Nanobody variants against an ABM domain-containing protein

The target is an ABM domain-containing protein from Pseudomonadota, and the sequence used here may be just one domain of it. The site combines a helical surface with neighbouring loop and strand residues.

Target sequence: MSEAIAVIATVQARPGLEAEVEAIIRPCVIATRQESGCKLYAVHTDPGHPGRFVFIEQWASREALAAHERQAHFLAMVDAFQTRLQGPLQVQILRELI

Starting nanobody (VHH, 120 residues): EVQLVESGGGVVQPGRSLRLSCAASGFTFSSYYMHWVRQAPGKGLEWIGWIYDKKHALYNPSLKSLVTISRDDSTNTLYLQMNSLRAEDTAIYYCARSEGALGIGEIDYWGKGTLVTVSS

Co-folded model of the target and the binder:
């Protein structure tokens, strides 16, 4: 039985591309929420940092996260990010303590 | 046994190009994200990018114009093409694999690295 995982991922859009990055994220969120291993997939803005998008995710297992990262909707999103981000993704993959 | 063996490093003059290779064995190469990561002297790790397949790759935006990552699943080989090399590109270059796309924290196996020295 695989252990459930939380993920916090931060994406920073290049200045002026914030709306494009949101539009790229939105269909991926809709499709991701239909994956059987997805327990939570929510994207947030940070009012103090325009263009910063924070993904808060929960997955049934490490295998479920790996399966998500092979889905067409995920790969399409990442491909569309290539010219629109300020820096690399910042990601924390976490296990629940309590 | 998983093995990742980098090659093609060495001393190169500024402005030149260099192609690094990484020979993979001991796993189903086509099923993994493959990464290049470098570490300049006295610096931390700098992620260069990953490739999943011929259509899907992601690069560190600061390096995107200087590098191209490719893979040949028929020969289990990962490549890094670097152009217009500068002294600041001097580093140990690592081949790495992961099950997922979410950066260095998902890397589960690293090669030993190959040294590239850009020097006039």

Numbering is sequential along each chain and follows no antibody scheme. The binder's CDRs meet the target's helical residues Glu69, Arg70, Phe74, Leu75, Val78 and Gln82, and CDR3 also reaches strand residues Val91 and Ile93. The binder's framework rests against the target loop around Pro88.

All structures here are modelled, and every statement about binding is a prediction from those models, not a measurement. Each round makes a change to the running best and is compared with it.

Round 1. Y33F removes the hydroxyl from CDR1's Tyr33, which hydrogen-bonds to the backbone of target Glu69. The variant ranks better and becomes the running best. Phe33 lies against target Arg70 and Leu75, suggesting that nonpolar packing is worth more here than the lost hydrogen bond.

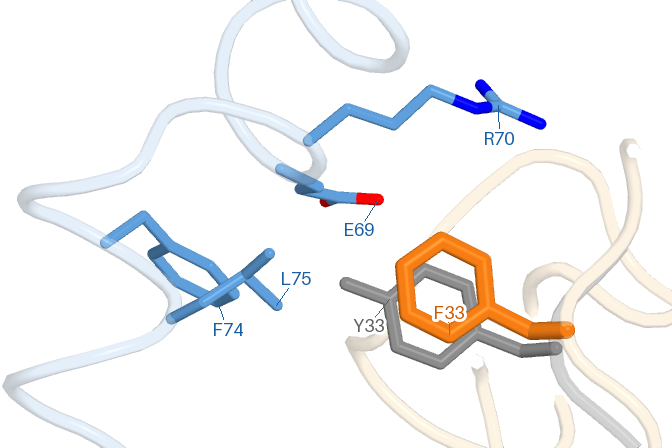
Y33F with target Glu69, Arg70, Phe74 and Leu75, showing the old side chain in gray, the new one in orange and target residues in blue. In every panel, a dashed line is a polar contact in that particular model; a bond that most other predictions lack is treated as absent in the text.

Round 2. S31Y puts a large aromatic ring in CDR1, where Ser31 makes a backbone hydrogen bond to target Arg70. Predicted binding is essentially unchanged, and Ser31 stays. Tyr31 makes the same bond, which needs no particular side chain, and binder Pro61 gains contact with target Gln86.

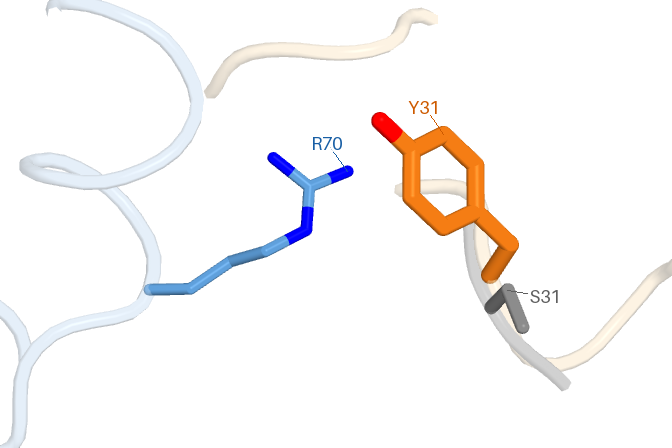
S31Y beside target Arg70.

Round 3. In CDR3, Ala101 touches target Phe74 and hydrogen-bonds through its backbone to target Glu69; A101N gives it a larger, polar side chain. This ranks worse and is dropped. The model cannot place the binder with confidence, so crowding near Phe74 is only a possible reason.

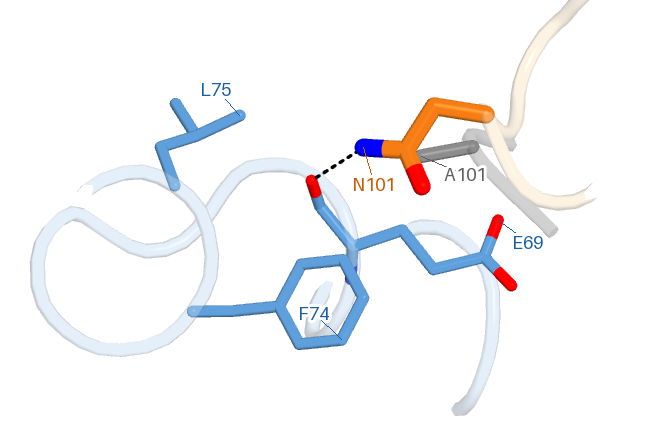
A101N with target Glu69, Phe74 and Leu75.

Round 4. Y52F takes the hydroxyl off CDR2's Tyr52, which rests on target Arg70 and Leu75. The ranking is about level, so Tyr52 remains. Phe52 only grazes Arg70, while binder Pro61 picks up target Gln86. The hydroxyl appears dispensable in this background.

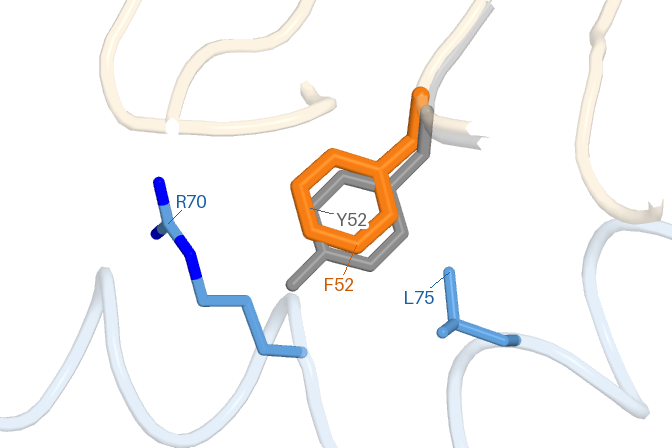
Y52F next to target Arg70 and Leu75.

Round 5. L58K places a positive charge in CDR2, where Leu58 sits against target Val78. Predicted binding is sharply reduced, and the change is discarded. No reliable pose emerges, but a charge would plausibly be costly to bury beside a nonpolar valine.

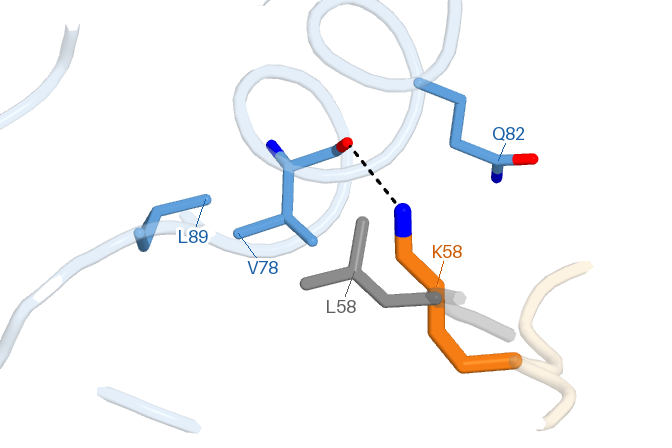
L58K with target Val78, Gln82 and Leu89.

Round 6. A101K substitutes a long, charged side chain for the CDR3 alanine that contacts target Glu69 and Phe74. It ranks far worse, and Ala101 stays. The binding geometry is uncertain. Lysine could in principle pair with Glu69, but the result suggests there is too little room for it.

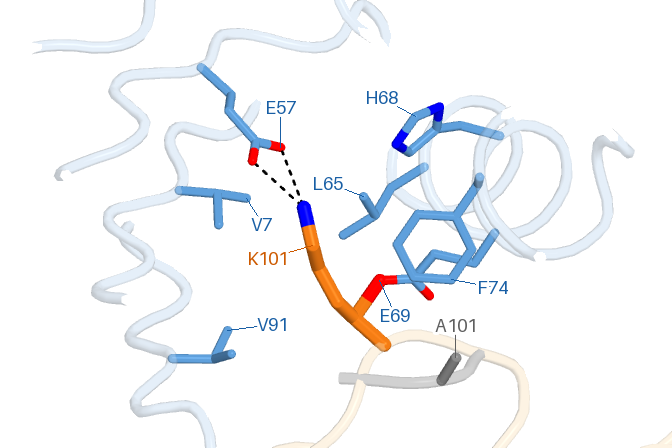
A101K among target residues including Leu65, His68, Glu69 and Phe74.

Round 7. G100N adds a side chain to CDR3's Gly100, which only brushes target Glu69. The design ranks worse and is set aside. Asn100 makes glancing contacts with target Arg62, Leu65, Ala66, Glu69 and Ile93. Its neighbours shift too: binder Phe33 trades target Leu75 for Glu69, and binder Leu102 trades target Glu69 for Leu89. Glycine may allow a loop shape that asparagine disturbs.

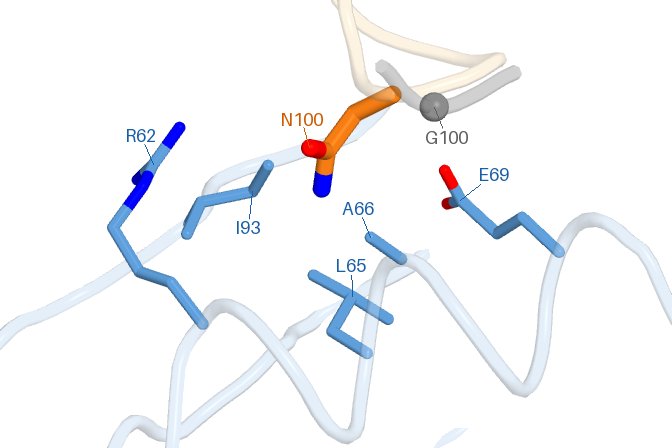
G100N with target Arg62, Leu65, Ala66, Glu69 and Ile93.

Round 8. Y52Q swaps the CDR2 ring lying on target Arg70 and Leu75 for a flexible amide. Predicted binding is reduced, so Tyr52 is retained. There is no dependable pose to inspect, but since phenylalanine is tolerated, the aromatic ring is probably what matters.

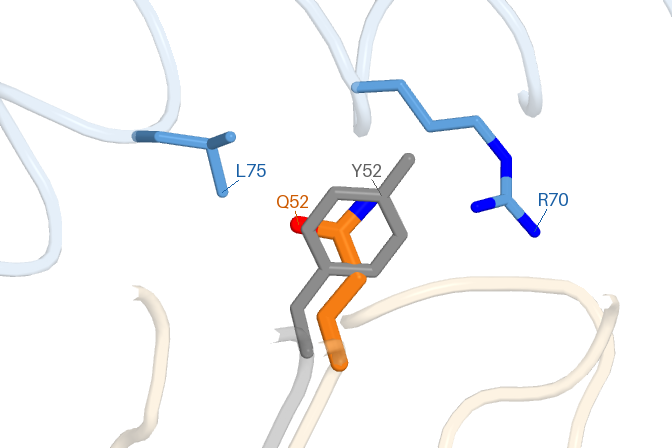
Y52Q beside target Arg70 and Leu75.

Round 9. S31D introduces a negative charge at CDR1's Ser31, whose backbone bonds to target Arg70. The variant ranks about the same and is not carried forward. Asp31 keeps the backbone bond and forms no salt bridge with the arginine, which may be why the charge adds nothing.

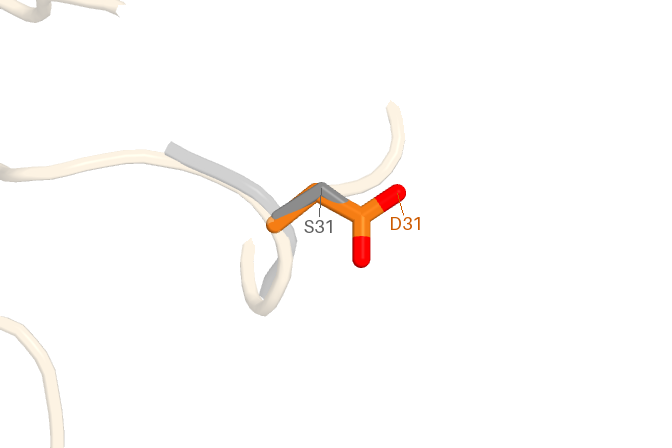
S31D, with no target residue close enough to be drawn.

Round 10. A101Y puts a bulky ring on CDR3's Ala101, next to target Glu69 and Phe74. Predicted binding falls steeply, and the running best stands. The complex cannot be modelled confidently; lack of space probably outweighs any aromatic stacking with Phe74.

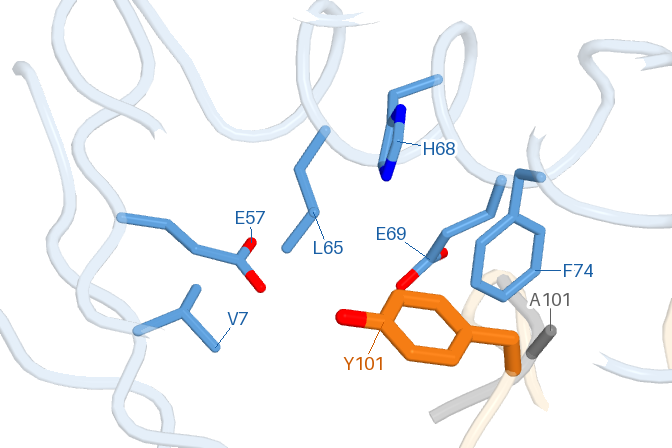
A101Y among target residues including Leu65, His68, Glu69 and Phe74.

Round 11. L58N replaces the CDR2 leucine touching target Val78 with a neutral amide of similar size. This ranks better and joins Y33F in the running best. Asn58 hydrogen-bonds to the backbone of Val78 and leans on target Gln82, while binder Asn60 gains contact with target Pro88. The likely advantage is a polar bond that leucine's side chain cannot make, obtained without adding a charge.

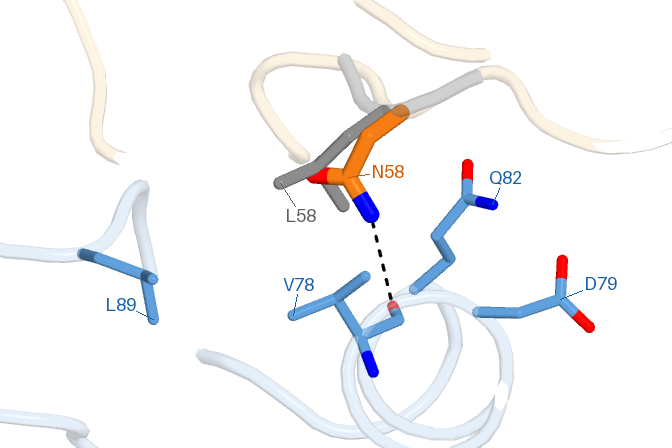
L58N with target Val78, Asp79, Gln82 and Leu89.

Round 12. CDR3's Leu102 nestles against target Glu69, Phe74 and Val91, and L102S makes it small and polar. The result ranks worse, so Leu102 stays. Ser102 hydrogen-bonds to Glu69 and still touches Val91 but loses Phe74, and binder Asn60 parts from target Pro88. The new bond apparently does not repay the lost hydrophobic packing.

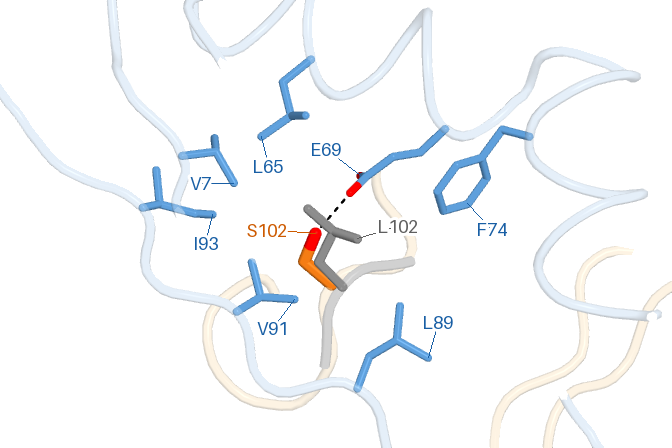
L102S among target residues including Glu69, Phe74 and Val91.

Round 13. A101Y is now tried with Asn58 in place, again replacing the CDR3 alanine that contacts target Glu69 and Phe74. It ranks far worse and is dropped. Once more there is no trustworthy pose, suggesting that the CDR2 change does nothing to make room here.

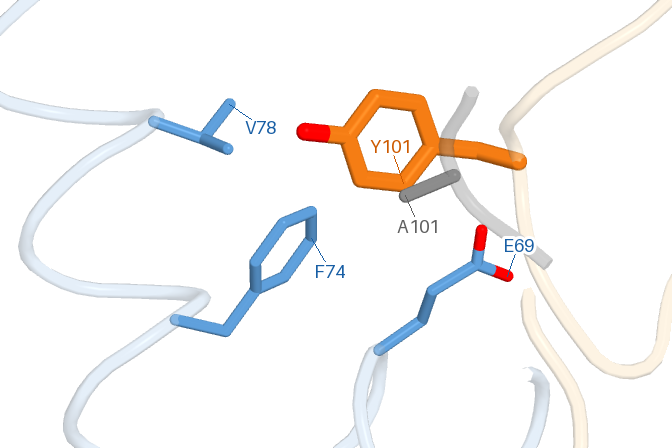
A101Y with target Glu69, Phe74 and Val78.

Round 14. N58D turns the amide of CDR2's Asn58, which bonds to the target's Val78 backbone and touches Gln82, into a carboxylate. Predicted binding is greatly reduced, and Asn58 is kept. Asp58 still touches Val78 but loses both the hydrogen bond and Gln82. Its side chain cannot donate to a backbone carbonyl, and, as with lysine, its charge is probably unwelcome here.

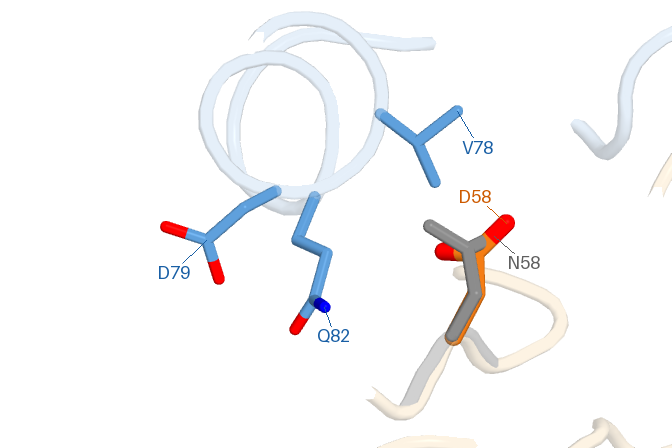
N58D beside target Val78, Asp79 and Gln82.

Round 15. E106D shortens CDR3's Glu106, which lies against target Arg62 and Ile93, forms a salt bridge with that arginine and sits near the like charge of target Glu69. The variant ranks far worse and is not kept. Asp106 preserves the salt bridge and remains near Glu69, but loses the packing against Arg62 and Ile93. Glutamate's extra methylene seems to supply contact that charge alone cannot replace.

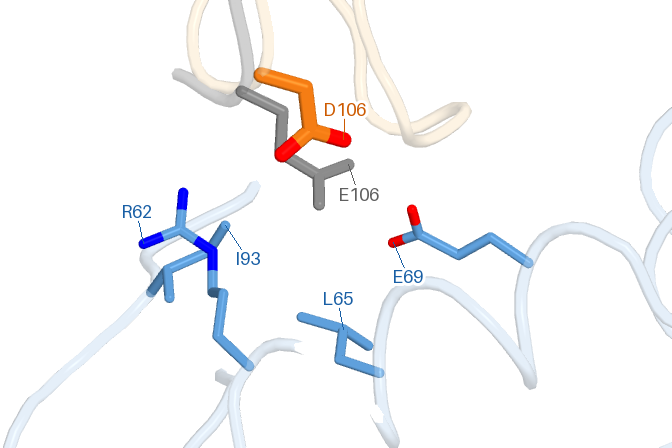
E106D with target Arg62, Leu65, Glu69 and Ile93.

Round 16. S31G removes the side chain from CDR1's Ser31, whose backbone bonds to target Arg70. Predicted binding is about the same, leaving the running best as it is. Gly31 retains the bond, as tyrosine and aspartate do, consistent with a position that works through its main chain.

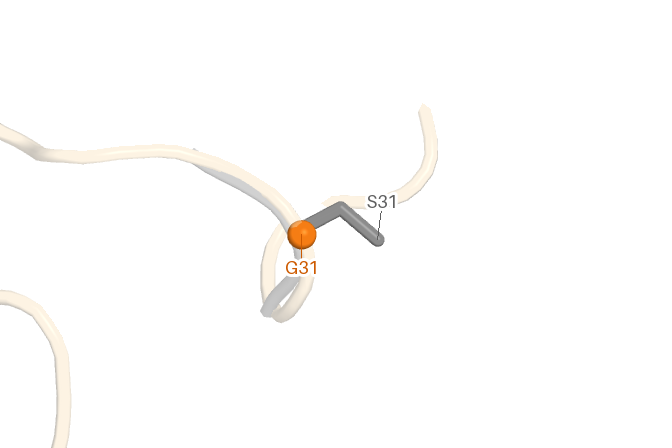
S31G, with no target residue near enough to show.

Round 17. G105P puts a rigid proline at CDR3's Gly105, which has no consistent contact with the target. Predicted binding is greatly improved, and the variant becomes the running best. Pro105 sits on target Val91 and Ile93, while binder Tyr52 gains a hydrogen bond to target Arg70 and loses contact with target Leu75. Proline probably helps by covering these nonpolar strand residues, and it may also stiffen the loop.

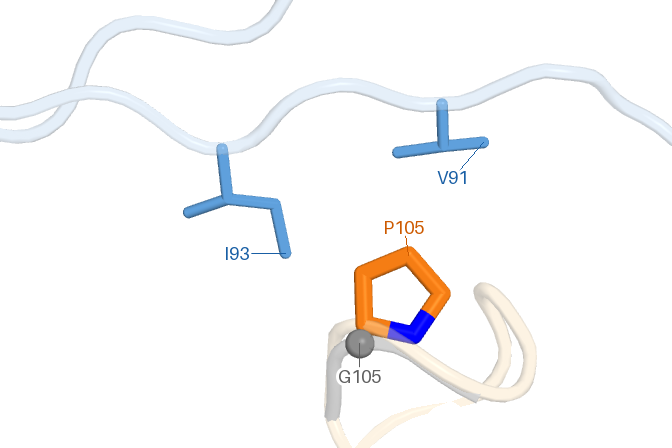
G105P beside target Val91 and Ile93.

The best design overall carries Y33F, L58N and G105P. It ranks far better than the start, and its interface is predicted with confidence.

Final sequence: EVQLVESGGGVVQPGRSLRLSCAASGFTFSSYFMHWVRQAPGKGLEWIGWIYDKKHANYNPSLKSLVTISRDDSTNTLYLQMNSLRAEDTAIYYCARSEGALGIPEIDYWGKGTLVTVSS

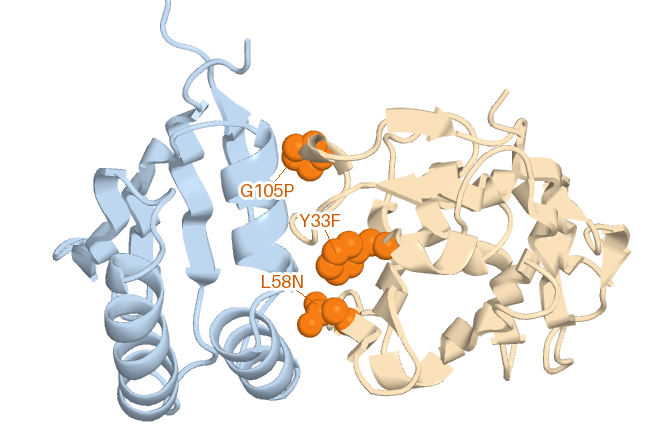
The whole final complex, with the target in pale blue, the binder in pale orange and the side chains that differ from the start as orange spheres.

Against this target, the predictions favor nonpolar cover for its Phe74, Val91 and Ile93, supplied in CDR3 by a small Ala101, a hydrophobic Leu102 and Pro105. Glycine is preferred to asparagine at binder position 100, and glutamate to aspartate at 106. In the final model Glu106 still reaches target Ile93, although its salt bridge is absent.

Around the target's Arg70, the predictions favor aromatic binder residues: phenylalanine at 33, and tyrosine or phenylalanine at 52, though those two are compared only before Tyr52 gains its hydrogen bond. Binder position 58 does best with a neutral asparagine that can bond to the target's Val78 backbone, while position 31 tolerates every residue tried. Binder Trp47, Trp50, His56 and Pro61 also line the interface, but their preferences are untested. The changes to avoid, on these predictions, are a larger side chain at 101, either charge at 58, a shorter one at 102 or 106, and loss of the ring at 52.